The target is an ASCH domain-containing protein from Elusimicrobiaceae: MNKLHLPLTYHWFDEIESGRKTCEYRRFTEGWSKRLSRLKKSDLVVFHRGYSSRTITRRIVNIRLVDGWNLPNEVYQFFGRPNESRFFEITFE

The starting nanobody, numbered sequentially along its chain: QVQLVESGGGLVQAGGSLRLSCAASGSISSYFVIGWYRQAPGKQRELVAAIINNDFTSYADSVKGRFTLSRDNAKNTVYLQMNSLKPEDTAVYYCNVFIRREYWGQGTQVTVSS

This is the structural model for those sequences.
Amino acid sequence: MNKLHLPLTYHWFDEIESGRKTCEYRRFTEGWSKRLSRLKKSDLVVFHRGYSSRTITRRIVNIRLVDGWNLPNEVYQFFGRPNESRFFEITFE
Amino acid sequence: QVQLVESGGGLVQAGGSLRLSCAASGSISSYFVIGWYRQAPGKQRELVAAIINNDFTSYADSVKGRFTLSRDNAKNTVYLQMNSLKPEDTAVYYCNVFIRREYWGQGTQVTVSS
Repeated sequence: MNKLHLPLTYHWFDEIESGRKTCEYRRFTEGWSKRLSRLKKSDLVVFHRGYSSRTITRRIVNIRLVDGWNLPNEVYQFFGRPNESRFFEITFE
Repeated sequence: QVQLVESGGGLVQAGGSLRLSCAASGSISSYFVIGWYRQAPGKQRELVAAIINNDFTSYADSVKGRFTLSRDNAKNTVYLQMNSLKPEDTAVYYCNVFIRREYWGQGTQVTVSS
């Protein structure tokens, strides 16, 4: 069983902790491809609240590849030139 | 170097079906991403369907329920079954794989007449 560790800002961590946010996005790059290449359904993602020791764990439900113009509006603006890239969408529960 | 050869395109009437094939030169079970893209004249190439890590399968919303991605690892071949075709599905369809870098096929034309 593999674990993916993702540090998040306090805001995004709290959104996941509350259950309001069930997806995370990362640009499709060689580095992220390598990090994600070991994951299967029901592997775990461990979110870290900033640099604190506080964590929460979720189960990976799906990983999608999506075009940048299909990112949700609230995520779209955090990426530079999203229309030029594809993104990993990691869905968890 | 990975070589990809698409086939199965053609002309079909709306409501019809086609099955696209992508034969790969390497073992597809080792590929991180295997996918189909399409590009209509004057439009950006868009993702249609993908398998990630041999485990995660996803589809563009516009094709979900109509298209099915499958594979035959023994033949190193990936399939896109396209049902209930619409004129807006008209495009060149490309096979794409990622191992440590991307590889693209040359494309196969799909034309859906009304």

Every structure and effect on binding here is a computed estimate, not a measurement.

## Mutant 1: Y59H

The binder's Y59, in CDR2, only grazes target R64. On a budget that covers only improved binders, does Y59H qualify?

Prediction: It doesn't; modelled binding is flat. H59 grazes R64 just as tyrosine did, so this position probably contributes little with either ring. The starting sequence remains the working design.

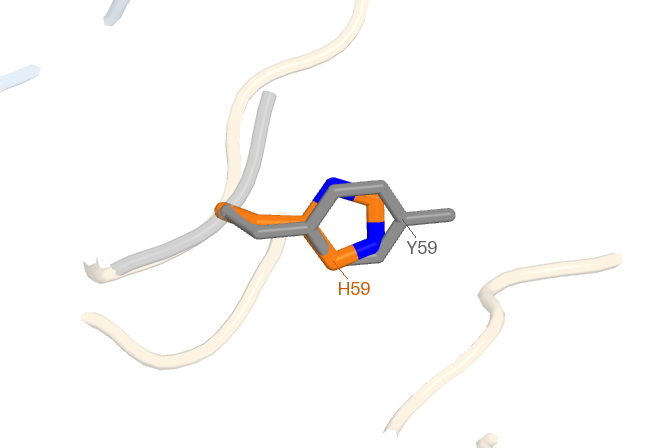
Y59H, with the old side chain gray and the new one orange; target residues, blue in these close-ups, are too distant to appear here. Dashes in these pictures mark polar contacts in a single prediction; only those that persist from model to model count as bonds in the text.

## Mutant 2: I52Y

In CDR2, the binder's I52 rests against target I63, R64, L65 and F88. Does I52Y disrupt association?

Prediction: Yes, association is expected to be severely disrupted, and no reliable bound arrangement emerges. A long aromatic side chain probably cannot fit where the compact isoleucine sits. I52 stays.

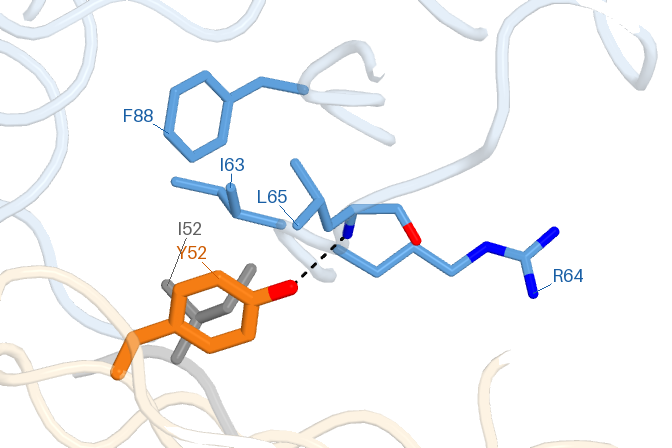
I52Y beside target I63, R64, L65 and F88.

## Mutant 3: F98H

The binder's F98, in CDR3, lies against target F28 and S33. Does F98H favour or disfavour binding?

Prediction: It does neither in the model. H98 keeps the contact with F28 but loses S33, suggesting that a smaller, more polar ring is adequate here. With nothing gained, F98 is retained.

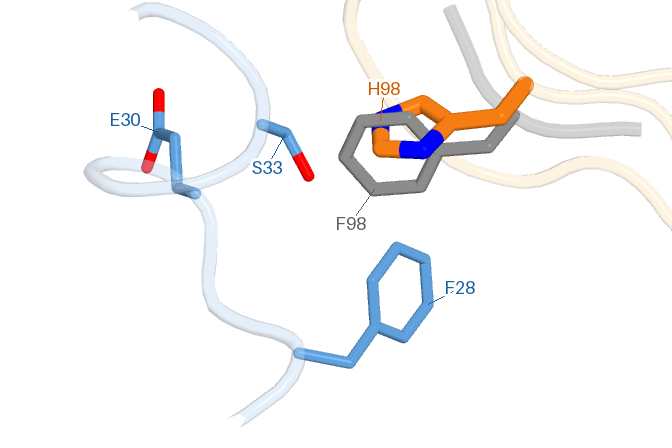
F98H with target F28, E30 and S33.

## Mutant 4: N53Y

The binder's N53, in CDR2, hydrogen-bonds to the target backbone at L36, S37 and L39, and its own backbone bonds to target K40. Does N53Y compromise recognition?

Prediction: Yes, predicted recognition is compromised. Y53 merely brushes S37, and the hydrogen bonds disappear. A new salt bridge between binder R100 and target E30 does not compensate. Asparagine's short amide probably suits the exposed backbone at this helix end in a way a bulky ring cannot. N53 stays.

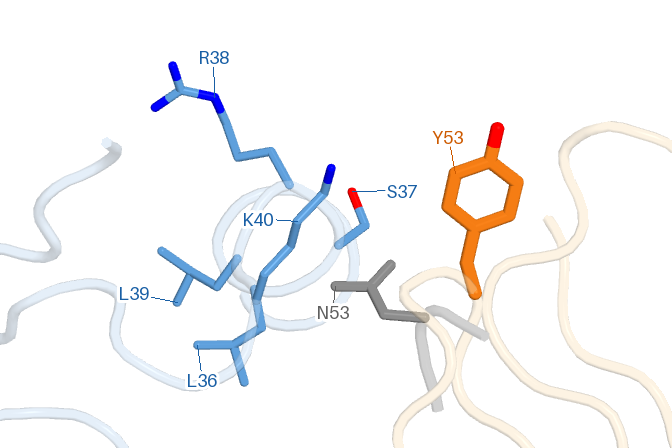
N53Y alongside target L36 through K40.

## Mutant 5: F56Y and Y59W

In CDR2, the binder's F56 nestles among target L39, K40, K41, I60, N62 and I63, while Y59 skims R64. What is the expected outcome of F56Y with Y59W?

Prediction: Probably diminished binding. Y56 holds only N62 and I63, W59 remains peripheral, and binder N53 and D55 lose hydrogen bonds to the target backbone. The added hydroxyl may push the ring out of its niche, though the paired substitutions prevent a firm attribution. Neither is kept.

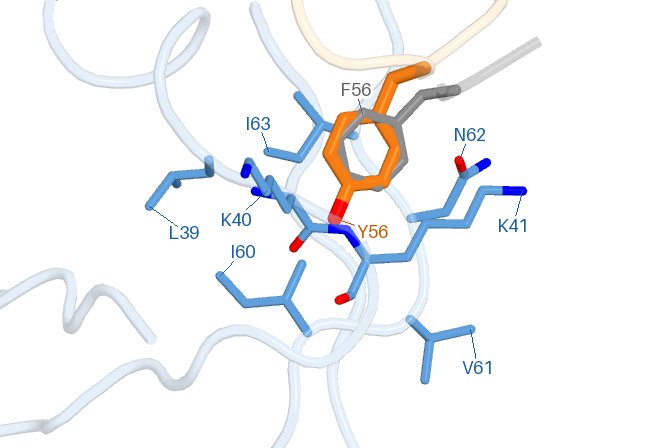
F56Y among target L39, K40, K41, I60, N62 and I63.

## Mutant 6: F56I

The binder's F56 contacts both the target's L39–K41 loop and the strand carrying I60 and I63. If only gains in binding are worth funding, does F56I qualify?

Prediction: It doesn't; computed binding falls steeply, with no dependable pose. Hydrophobicity alone seems insufficient, since branched isoleucine lacks the reach and flat face of a phenyl ring. F56 stays.

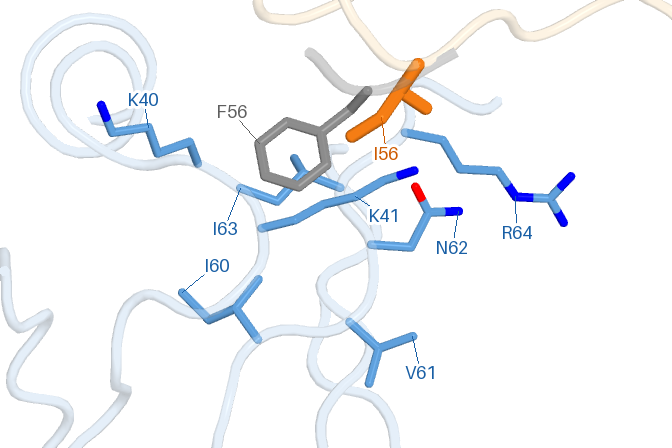
F56I near target K40, K41 and I60 through R64.

## Mutant 7: S30K and F32Y

In CDR1, the binder's S30 has no lasting target contact, while F32 leans on target S33, L36, S37 and F88. Does S30K with F32Y disrupt association?

Prediction: No, association is predicted to be promoted. Y32 lies along target S33, K34 and S37, a polar helix face that may suit its hydroxyl, while K30 still makes no steady contact. Binder V33 now meets target F28 and F88, and binder A50 meets target L65. This repacking may explain the gain, but neither substitution can be credited alone. Both enter the working design.

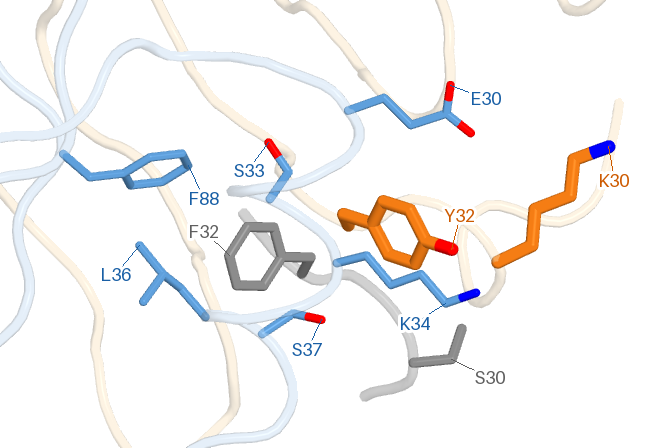
F32Y and S30K with target E30, S33, K34, L36, S37 and F88.

## Mutant 8: A50P and F56E

In CDR2, the binder's A50 touches target L65, and F56 sits between target L39–K41 and N62–I63. Does A50P with F56E favour or disfavour binding?

Prediction: It strongly disfavours modelled binding, and the complex cannot be placed with confidence. Proline may distort the binder's strand, while glutamate puts a charge where a ring was sheltered, despite the lysines nearby. Either could be responsible, and both are discarded.

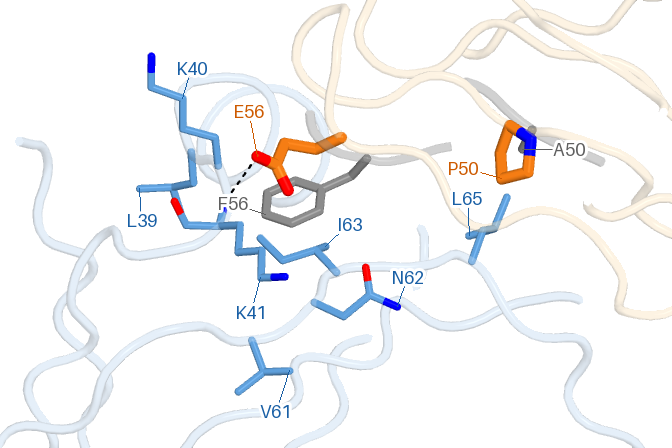
F56E and A50P near target L39, K40, K41, N62, I63 and L65.

## Mutant 9: I52Y and F56Y

The binder's I52 now contacts target I63, R64 and F88, with F56 on the neighbouring patch around K40 and I63. Does I52Y with F56Y compromise recognition?

Prediction: Yes, recognition is expected to suffer badly, and no credible pose is found. I52Y did the same alone in the starting sequence, so crowding at 52 may be explanation enough. The working design is unchanged.

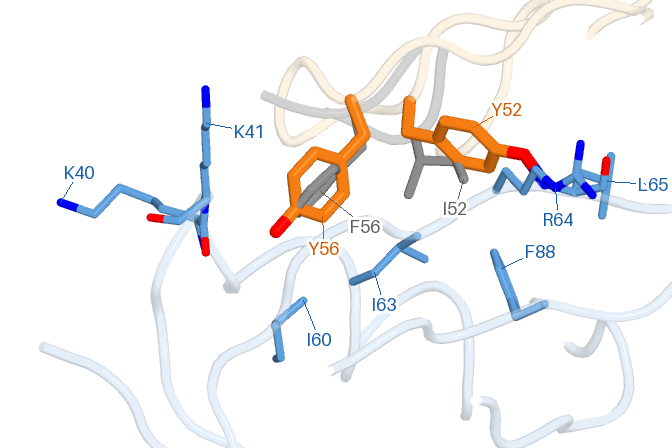
F56Y and I52Y with target K40, K41, I60, I63, R64, L65 and F88.

## Mutant 10: Y32F and F56H

The binder's Y32 contacts target S33, K34 and S37, and F56 spans target L39–K41, N62 and I63. What outcome is expected from Y32F with F56H?

Prediction: Probably much diminished binding. F32 gives up K34, H56 gives up L39 and N62, and a salt bridge from binder D61 to target R64 is lost. Because the starting design managed with F32, suspicion falls mainly on the smaller, polar histidine, though it is not tested alone. Neither is adopted.

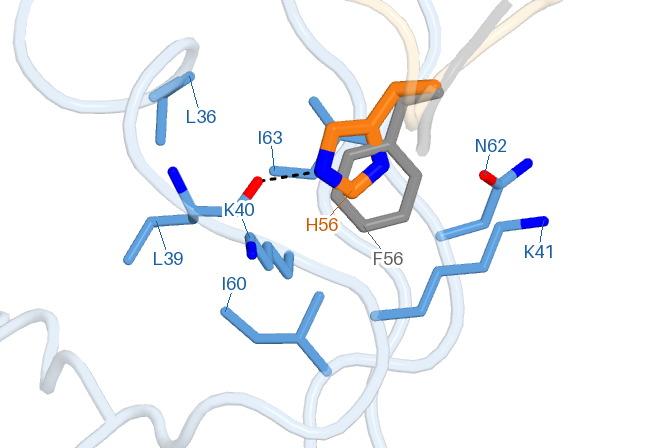
F56H among target L36, L39, K40, K41, I60, N62 and I63.

## Mutant 11: V33Y

The binder's V33, in CDR1, sits against target F28 and F88. With money only for stronger binders, does V33Y make the cut?

Prediction: It doesn't; predicted binding drops sharply. Y33 keeps F28 but trades F88 for L65. Binder A50 loses that leucine, and binder L47 loses its backbone hydrogen bond to target D67. The larger ring seems to displace its neighbours, so V33 stays.

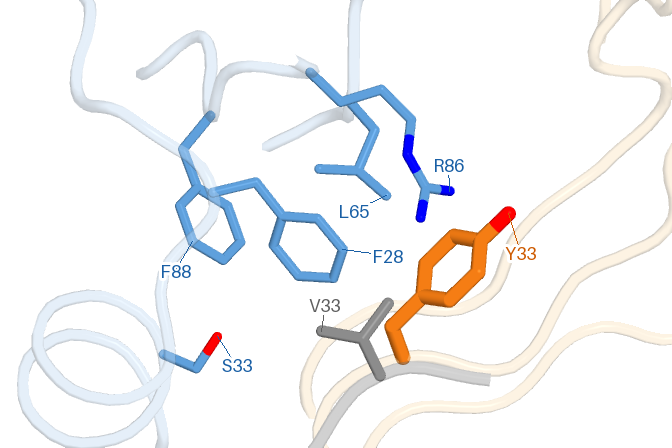
V33Y with target F28, S33, L65, R86 and F88.

## Mutant 12: Y32W and V33H

The binder's Y32 follows the target helix at S33, K34 and S37, while V33 meets target F28 and F88. Does Y32W with V33H disrupt association?

Prediction: Yes, modelled association is heavily disrupted. W32 preserves the helix contacts, but H33 leaves both phenylalanines for L65. This resembles V33Y and hints that a ring fits poorly at 33, although tryptophan may share the blame. Both are dropped.

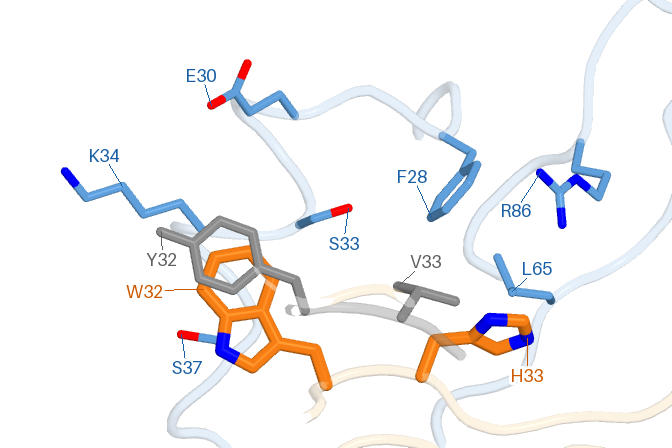
Y32W and V33H near target F28, S33, K34, S37 and L65.

## Mutant 13: A50W

The methyl group of binder A50 touches target L65. Does A50W favour or disfavour binding?

Prediction: It disfavours computed binding by a wide margin. W50 reaches R64 as well as L65, but hydrogen bonds vanish between binder L47 and target D67, binder N53 and target L36, and binder D55 and target K41. The indole probably wedges the surfaces out of register. A50 stays.

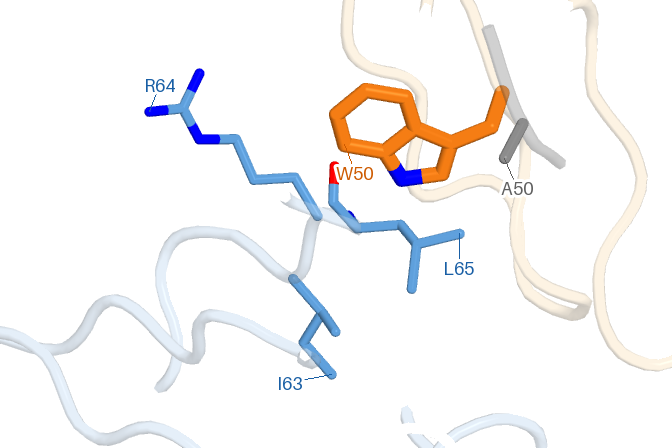
A50W beside target I63, R64 and L65.

## Mutant 14: V33L and I52D

The binder's V33 and I52 share target F88, with V33 also touching F28 and I52 touching I63 and R64. Does V33L with I52D compromise recognition?

Prediction: Yes, predicted recognition is gravely compromised, leaving no trustworthy pose. Burying aspartate on a largely nonpolar patch is probably costly even near R64, and leucine may crowd position 33. Their effects cannot be separated, and neither is retained.

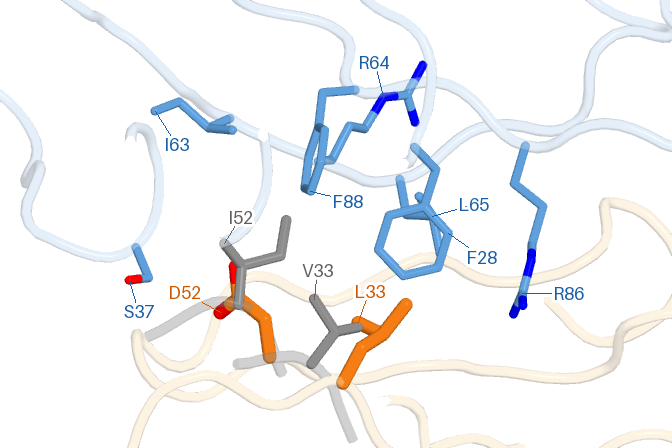
V33L and I52D with target F28, I63, R64, L65 and F88.

## Mutant 15: I52V and I99F

The binder's I52 rests on target I63, R64 and F88, while I99, in CDR3, only skims target E30. What is the expected outcome of I52V with I99F?

Prediction: Probably unchanged binding. V52 loses I63 but keeps R64 and F88, and F99 still just skims E30. Valine seems to preserve the compact, nonpolar character that 52 needs. The working design stays as it is.

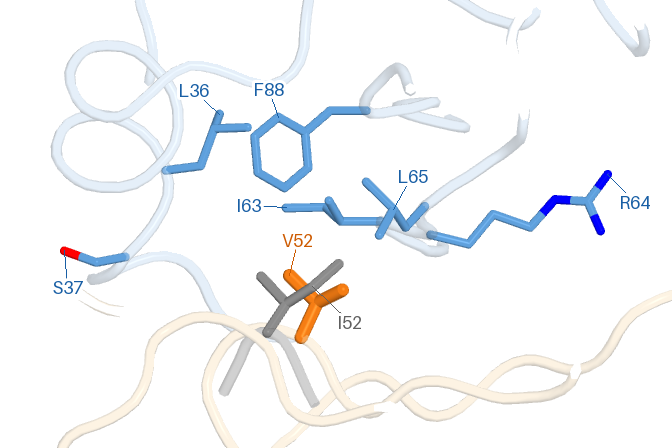
I52V with target L36, S37, I63, R64, L65 and F88.

## Mutant 16: I99G

The binder's I99 sits at the edge of the interface, scarcely meeting target E30. If the budget is reserved for improvements, does I99G qualify?

Prediction: It qualifies; modelled binding goes up. G99 also scarcely meets E30, while binder Y32 loses target S37, binder N53 loses its hydrogen bond to target L36, and binder R100 loses its salt bridge to E30. The contacts do not explain the gain, though glycine may let CDR3 bend more comfortably. I99G joins the working design.

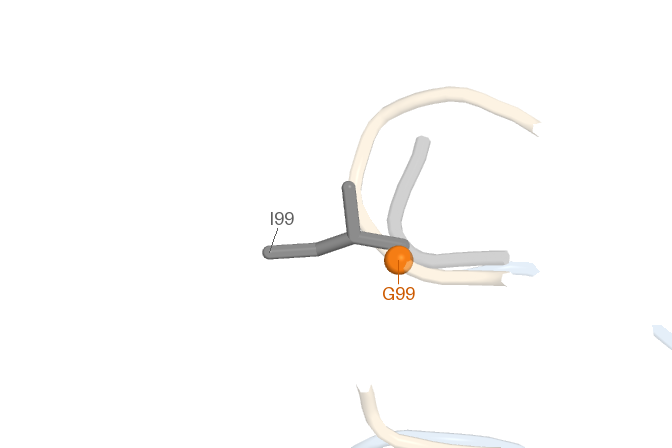
I99G, with no target residue near enough to be drawn.

## What the target wants

The best design carries S30K, F32Y and I99G, and is predicted to bind far better than the start, with a confidently modelled interface: QVQLVESGGGLVQAGGSLRLSCAASGSISKYYVIGWYRQAPGKQRELVAAIINNDFTSYADSVKGRFTLSRDNAKNTVYLQMNSLKPEDTAVYYCNVFGRREYWGQGTQVTVSS

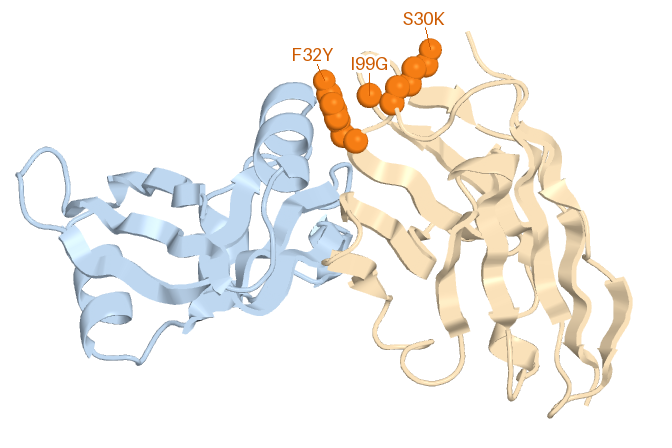
The final complex, with the target pale blue, the binder pale orange and the changed side chains as orange spheres.

The predictions favour a close-fitting nonpolar centre on the binder: valine at 33 against target F28 and F88, alanine at 50 against L65, and isoleucine or perhaps valine at 52 against R64 and F88. Beside these, they favour phenylalanine at 56, between the target's L39–K41 loop and I60–I63 strand, and asparagine at 53, bonding to the target backbone at S37 and L39.

At the rim, they favour tyrosine at 32 along target S33 and K34, tested together with lysine at 30, and glycine at 99. Positions 59 and 98 tolerate histidine. Binder Y37 and E102 engage target R86, binder D61 pairs with target R64, and binder L47 meets target L65 and D67, though none of these positions is varied.

The predictions argue against large rings at 33, 50, 52 and 53, and against replacing F56, since every mutant that does so fares worse. Added bulk at the centre tends to cost more than any new contacts return.